Interviewer: The target is a SnoaL-like domain-containing protein from Xanthomonas: MIDDEIARSCALLGHDGPATAGCGPAADSPQAAADVVRRYYAAINARDYAVAWQQWGEDGRPGQSYDAFKAGFAQTRAVKVTIGALGASDGAAGSVYQPVPVTVEATLADGTRQRFRGDYVLRRVNGVDGASAAQLRWRIDSARLKEVPAQ

The starting design is an 82-residue minibinder: MILRLYKGGIPKEVKIENATVPEVRVKFSPENEFDLYKFNGKIMLRPIGQPSSNSFKTVEELIKFMKKILKIDKVEVLENDE

Co-folded model of the target and the binder:
Amino acid sequence: MIDDEIARSCALLGHDGPATAGCGPAADSPQAAADVVRRYYAAINARDYAVAWQQWGEDGRPGQSYDAFKAGFAQTRAVKVTIGALGASDGAAGSVYQPVPVTVEATLADGTRQRFRGDYVLRRVNGVDGASAAQLRWRIDSARLKEVPAQ
Amino acid sequence: MILRLYKGGIPKEVKIENATVPEVRVKFSPENEFDLYKFNGKIMLRPIGQPSSNSFKTVEELIKFMKKILKIDKVEVLENDE
């Protein structure tokens, strides 16, 4: 069950690994947080909005309906994310927060190009007894992207 | 342009202006915020901090989207400066 989800995540990100070893970076690493953002945009690019939605958590982004989320990408033909340098994580009250700086470039169905810059903040619970597998994984906590002129 | 939006019977007035960099324009509640602005001849509606392809050529298209997708009850155009 968990191995099947790891395999699907690896395929979405283009990672390959031995059958007996994990795929990609350590689950609690900054690189694993960045991979959540890569998976998010890979899923959007593949029109797998359910997978993209769940990168925010099991119920998606607070305050946004799934229909509104999907509609926000309805005209996106293709999207690419570029991850910038990962800085220090920050621990608070049993959670770890990892900023992930990004540039996002999209082409819309009518050929219009969009470019966004900013940060995602990823959150995971520190590994403590009783934490669920979902709580231990990085999830998107917030995003602060601004649209900038496209090239 | 100025719109009055109703959700759950609660009105909120918003001013849609030209912006070269998106800024917060509309906030119904702390968890329900959108950027609503004009950019490159279109009206843009974006969940705060996220990329979005939501763009509209006319205010009528925006109103339809707000009602159907965002479940806004009613939209009044108070000032049309077009």

How does it sit?

Designer: Every structure and outcome here is predicted, and none is measured. Binder Pro51 rests against target Tyr41, while binder Arg46 lies on target Phe116 and hydrogen-bonds to the target's Leu145 backbone. Binder Tyr37 and Phe39 meet target Glu147, and binder Lys42 forms a salt bridge with target Asp110.

Interviewer: Edited residues are always the binder's, and the residues they touch are the target's. Is predicted binding better or worse with asparagine 32 to glutamine, serine 52 to threonine and isoleucine 69 to histidine?

Designer: Asn32 has no steady partner, loop residue Ser52 grazes Gln114 and Phe116, and helical Ile69 touches Ala68 and Ala71. Binding is predicted to be better, so this becomes the parent, the design we edit next. Thr52 hydrogen-bonds to Thr76 and contacts Leu108, Gln32 brushes Arg61, and His69 lacks steady contact. Threonine's methyl and hydroxyl may suit that mixed surface, though no edit is isolated.

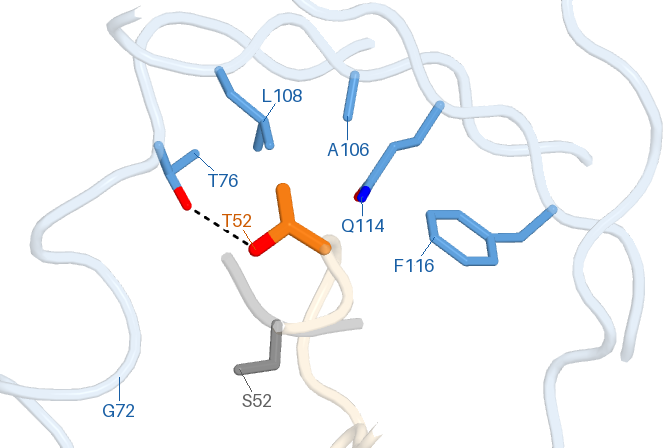
Serine 52 to threonine, old side chain gray and new orange, with target Thr76 and Leu108 in blue. Throughout, dashed lines are the polar contacts of just the one model drawn; the text follows the consensus of the predictions, so the two can differ.

Interviewer: Do glutamate 31 to lysine and arginine 46 to lysine make a weaker or stronger partner?

Designer: Loop residue Glu31 touches Arg61 and Pro62; strand residue Arg46 touches Phe116 and Leu145. Weaker, the prediction suggests. Lys31 adds a bond to the Asp141 backbone, but Lys46 loses the one to Leu145, perhaps lacking arginine's reach.

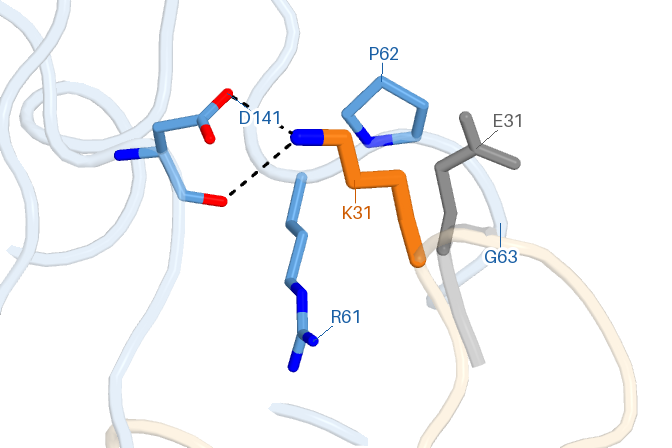
Glutamate 31 to lysine, with target Arg61, Pro62 and Asp141.

Interviewer: What happens to affinity with phenylalanine 39 to valine, glutamine 50 to glycine and threonine 52 to isoleucine?

Designer: Phe39 lies against Glu147 through Pro149, Gln50 against Gly72 and Phe73, and Thr52 against Thr76 and Leu108. Predicted affinity falls sharply, with no reliable pose. Smaller side chains and a missing hydroxyl could both contribute.

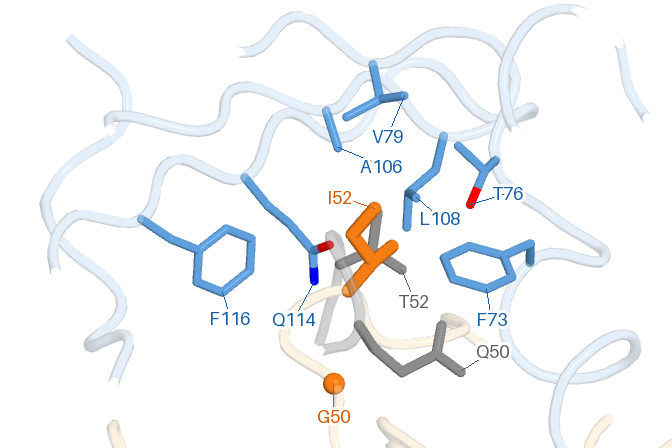
Threonine 52 to isoleucine and glutamine 50 to glycine, with target Phe73 and Thr76.

Interviewer: Is binding lost with glutamate 23 to serine and proline 51 to lysine?

Designer: Both sit in loops, Glu23 touching Lys146 and Glu147, and Pro51 touching Tyr41, Ile44, Phe73 and Val79. Yes, predicted binding declines steeply, and placement becomes uncertain. Burying a charge among proline's hydrophobic neighbours is probably costly.

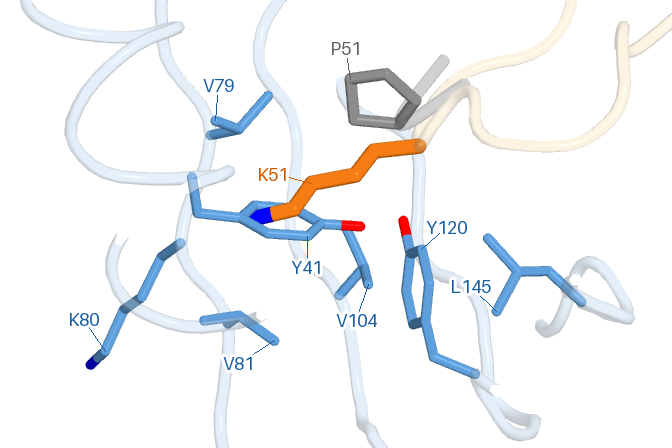
Proline 51 to lysine, overlaid on the parent's pose, with target Tyr41 and Val79.

Interviewer: How should glycine 49 to asparagine affect complex formation?

Designer: Gly49's loop backbone hydrogen-bonds to Tyr40 and Tyr120. Complex formation is predicted to be disfavoured. Asn49 bonds to the Ala143 backbone and touches Trp56, Pro62 and Ser142, but the pose shifts and binder Glu23 and Arg25 lose hydrogen bonds. Accommodating a side chain seems costly in this parent.

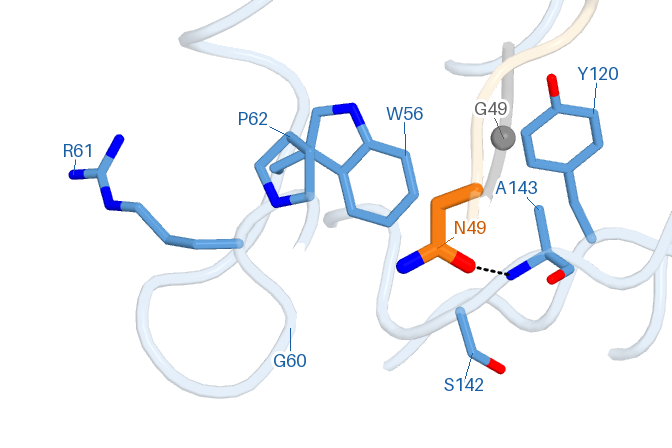
Glycine 49 to asparagine, with target Trp56, Tyr120 and Ala143.

Interviewer: Is binding better or worse with glutamate 23 to lysine and phenylalanine 39 to arginine?

Designer: Together, Glu23 and Phe39 cover target Lys146 through Pro149. Far worse, by prediction, with no dependable pose. Repulsion between Lys23 and target Lys146 is one possibility.

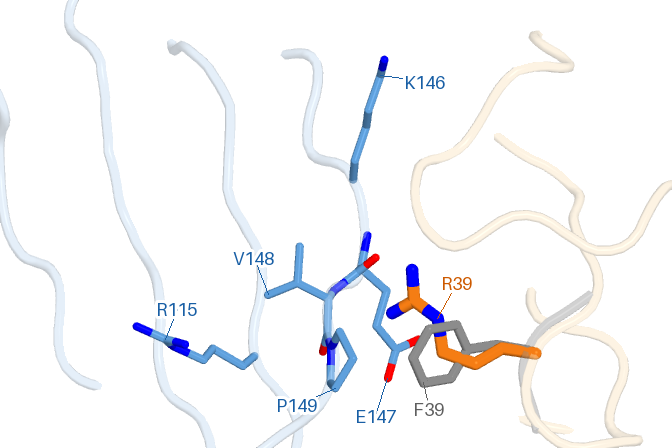
Phenylalanine 39 to arginine, overlaid on the parent's pose, with target Lys146 through Pro149.

Interviewer: Does glutamate 33 to glutamine make a weaker or stronger partner?

Designer: Glu33, on a strand, forms a salt bridge with Arg61. Weaker, as modelled. Gln33 finds no steady partner, and binder Glu23 and Arg25 lose hydrogen bonds. Since glutamine is similar in size, the missing charge probably matters.

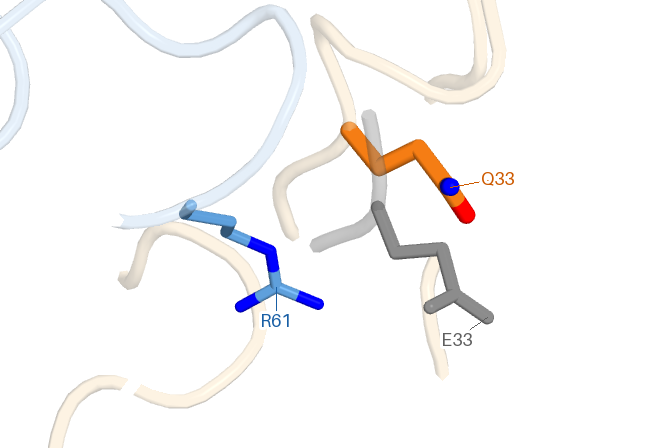
Glutamate 33 to glutamine, with target Arg61.

Interviewer: What do glutamate 33 to methionine, proline 51 to aspartate and serine 53 to methionine do to affinity?

Designer: Glu33 pairs with Arg61, Pro51 occupies the hydrophobic patch, and Ser53 meets Gln114 and Phe116. They greatly reduce predicted affinity, leaving the pose unresolved. A lost salt bridge and a buried carboxylate are plausible causes.

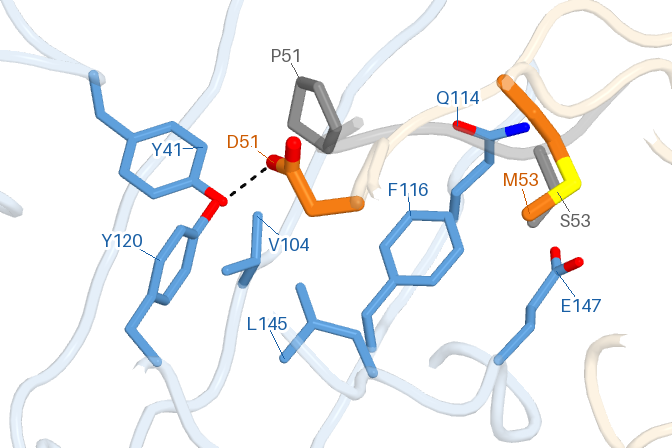
Proline 51 to aspartate and serine 53 to methionine, with target Tyr41, Gln114 and Phe116.

Interviewer: Is binding lost with arginine 46 to tyrosine?

Designer: Arg46 lies across Phe116 and bonds to the Leu145 backbone. Yes, predicted binding drops heavily, and no clear pose emerges. A rigid ring probably cannot replace arginine's flexible stem and hydrogen-bonding tip.

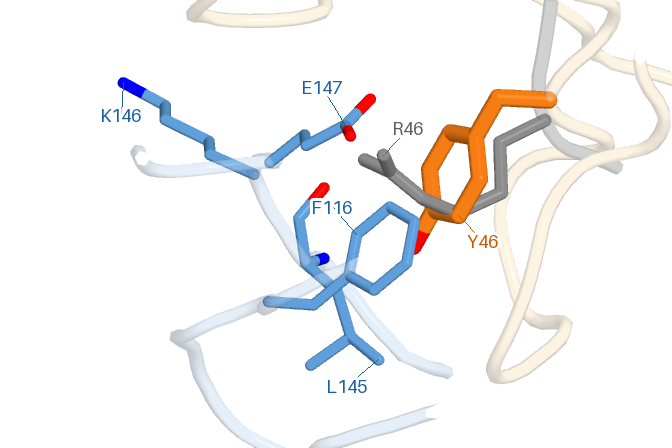
Arginine 46 to tyrosine, with target Phe116 and Leu145.

Interviewer: Predict complex formation with arginine 25 to lysine, isoleucine 48 to valine and glutamine 50 to phenylalanine.

Designer: Arg25 bonds to the Ala143 backbone, Ile48 touches Arg61, Ser142 and Ala143, and Gln50 meets Gly72 and Phe73. It is predicted to be strongly disfavoured. Without a trustworthy pose, the contacts cannot say why.

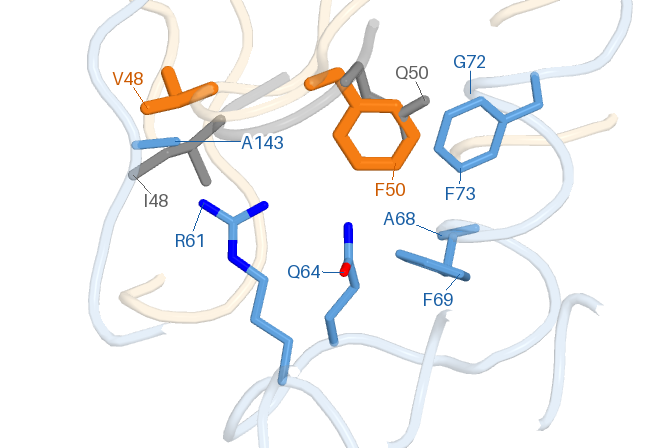
Glutamine 50 to phenylalanine and isoleucine 48 to valine, with target Arg61, Phe73 and Ala143.

Interviewer: Does phenylalanine 39 to tyrosine leave binding better or worse?

Designer: Phe39 extends from a strand onto Glu147, Val148 and Pro149. Predicted binding is far worse, and the placement is doubtful. The added hydroxyl may fit poorly, but the contacts don't explain so large an effect.

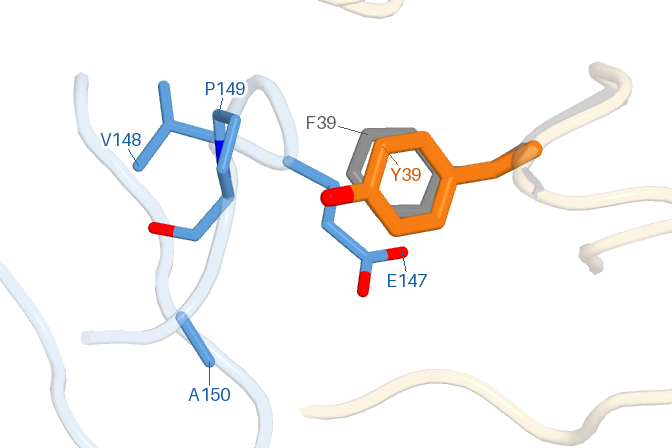
Phenylalanine 39 to tyrosine, overlaid on the parent's pose, with target Glu147 through Ala150.

Interviewer: Is the variant with glutamate 23 to serine, arginine 25 to lysine and arginine 46 to asparagine weaker or stronger?

Designer: The old residues bond to the target backbone at Glu147, Ala143 and Leu145, respectively. Much weaker in the prediction, with no settled pose. The shorter replacements may fail to reach that strand.

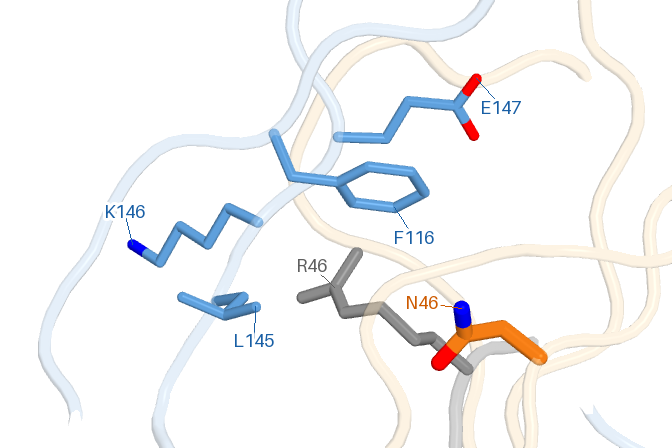
Arginine 46 to asparagine, with target Phe116 and Leu145.

Interviewer: What does phenylalanine 39 to arginine alone do to affinity?

Designer: Phe39 still rests on Glu147 through Pro149. The edit raises predicted affinity, giving a new parent. In a shifted pose, Arg39 forms a salt bridge with Glu147 and bonds to the Arg113 backbone, apparently outweighing bonds lost by binder Glu23 and Arg25. This implicates Lys23 in the earlier paired variant's decline.

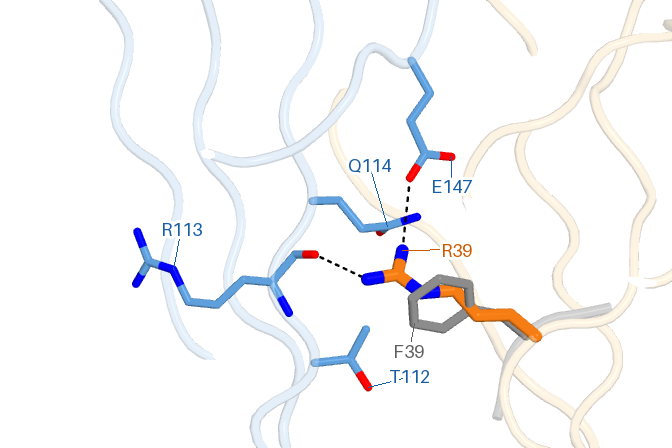
Phenylalanine 39 to arginine, the old binder overlaid on the new pose, with target Arg113 and Glu147.

Interviewer: Is binding lost with valine 21 to alanine, proline 51 to arginine and phenylalanine 65 to tyrosine?

Designer: Val21 touches Glu147 through Pro149, Pro51 meets Tyr41 and Phe73, and helical Phe65 rests on Ala71. Yes, predicted binding falls greatly, without a credible pose. Charge at position 51 is again a suspect.

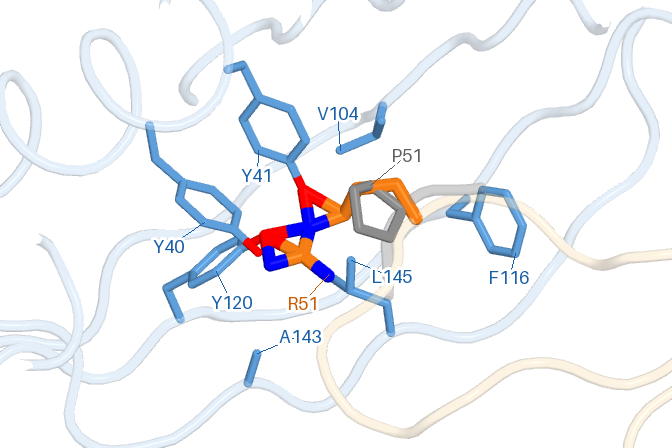
Proline 51 to arginine, with target Tyr41, Val104 and Leu145.

Interviewer: How does complex formation fare with glutamate 31 to aspartate, methionine 44 to histidine and isoleucine 48 to alanine?

Designer: Glu31 now lacks a steady partner, Met44 grazes Leu108 and Gln114, and Ile48 contacts Arg144 and the Leu145 backbone. It is predicted to be heavily disfavoured. Asp31 touches Pro62, His44 makes no lasting contact, and Ala48's backbone bonds to Arg61 instead. A looser hold on the target strand may contribute.

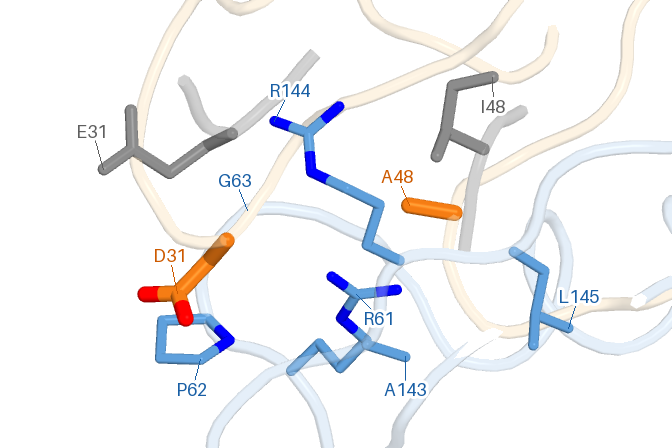
Isoleucine 48 to alanine and glutamate 31 to aspartate, with target Arg61, Pro62 and Arg144.

Interviewer: Is binding better or worse with proline 47 to leucine, glycine 49 to asparagine and asparagine 54 to valine?

Designer: Pro47 has no steady contact, Gly49 skims Arg61, Tyr120, Ala143 and Leu145, and Asn54 bonds to the Ala71 backbone. Better, as predicted for this new parent. Leu47 brushes Ala68 and Gly72, Asn49 bonds to the Ala143 and Leu145 backbones, and Val54 lies against Gly72 and Gln75. Asn49 hurt earlier, so the changed pose may accommodate it, or its companions may compensate.

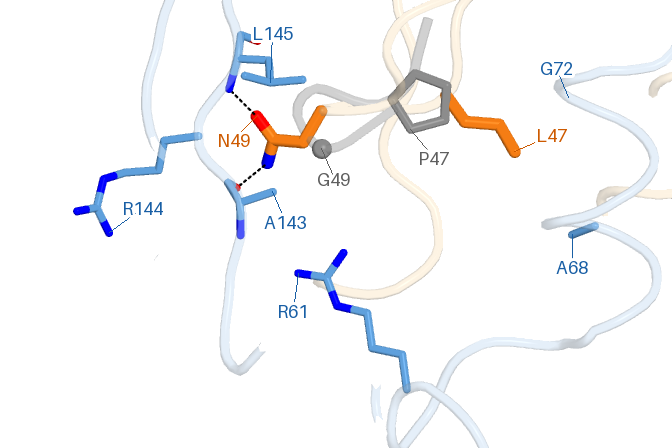
Glycine 49 to asparagine and proline 47 to leucine, with target Ala68, Ala143 and Leu145.

Interviewer: Do leucine 47 to tyrosine, proline 51 to leucine and threonine 52 to isoleucine make a weaker or stronger partner?

Designer: Leu47 skims the target helix, Pro51 nestles among Tyr41, Phe73, Val104 and Leu145, and Thr52 bonds to Thr76. Much weaker, as computed, with an uncertain pose. Hydrophobicity alone seems insufficient; proline's shape or threonine's hydroxyl may matter.

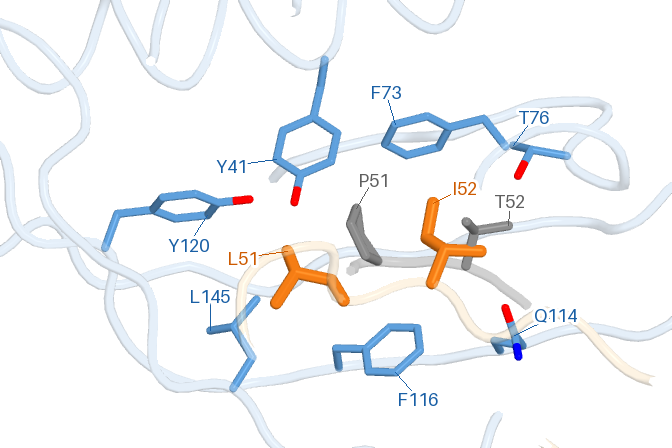
Proline 51 to leucine and threonine 52 to isoleucine, with target Tyr41, Phe73 and Thr76.

Interviewer: What happens to affinity with valine 21 to lysine, tyrosine 37 to asparagine and leucine 47 to tyrosine?

Designer: Val21 touches Val148 and Pro149, Tyr37 bonds to Gln114 and Glu147, and Leu47 grazes Ala68 and Gly72. Predicted affinity falls. Tyr47 gains a bond to the Ala68 backbone, but Lys21 and Asn37 disengage, which probably costs more.

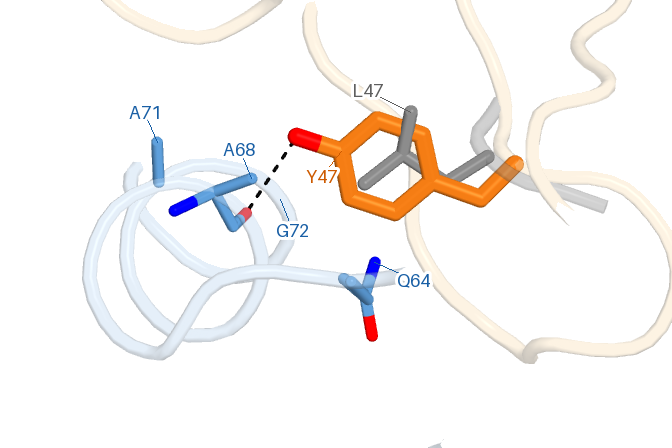
Leucine 47 to tyrosine, with target Ala68 and Gly72.

Interviewer: Is binding lost with glutamine 32 to asparagine and serine 55 to histidine?

Designer: Gln32 has no steady partner, and strand residue Ser55 bonds to Gln75. No, predicted binding improves, and both edits are kept. His55 retains the Gln75 bonds, adds one to Asp110 and presses against both. With Asn32 making no steady contact, histidine's larger polar ring is the likelier cause.

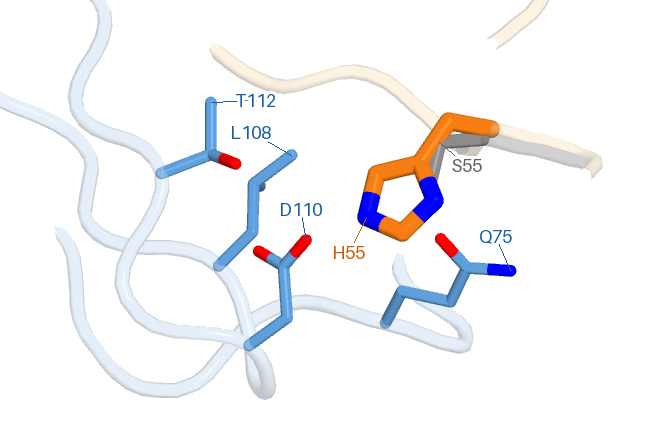
Serine 55 to histidine, with target Gln75 and Asp110.

Interviewer: Which design is best overall?

Designer: That variant, predicted to bind far better than the start, with a confidently modelled interface. It carries Arg39, Leu47, Asn49, Thr52, Val54, His55 and His69, with position 32 back to asparagine: MILRLYKGGIPKEVKIENATVPEVRVKFSPENEFDLYKRNGKIMLRLINQPTSVHFKTVEELIKFMKKHLKIDKVEVLENDE

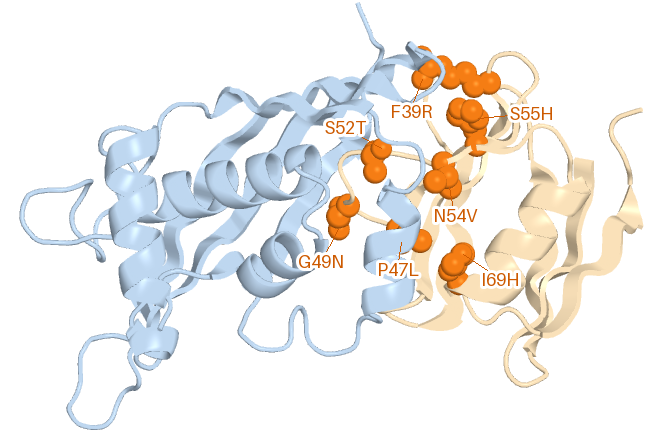
The final complex, target pale blue and binder pale orange, with side chains that differ from the start as orange spheres.

Interviewer: What does this target want from a binder?

Designer: The predictions favour a compact proline at binder position 51, against target Tyr41, Phe73, Val104 and Leu145. Nearby, they favour side chains that both pack and hydrogen-bond: threonine at 52 for target Thr76, histidine at 55 for target Gln75 and Asp110, and arginine at 46 for target Phe116 and Leu145. Binder Arg39 and Lys42 complement the target's acidic Glu147 and Asp110, while binder Tyr37 and Val21 add a hydrogen bond and nonpolar packing around Glu147.

They argue against tyrosine at 39, replacing Arg46, and lysine at 23 alongside Arg39. They also disfavour charge or bulk at 51 and isoleucine at 52, though those edits only ever appear with others.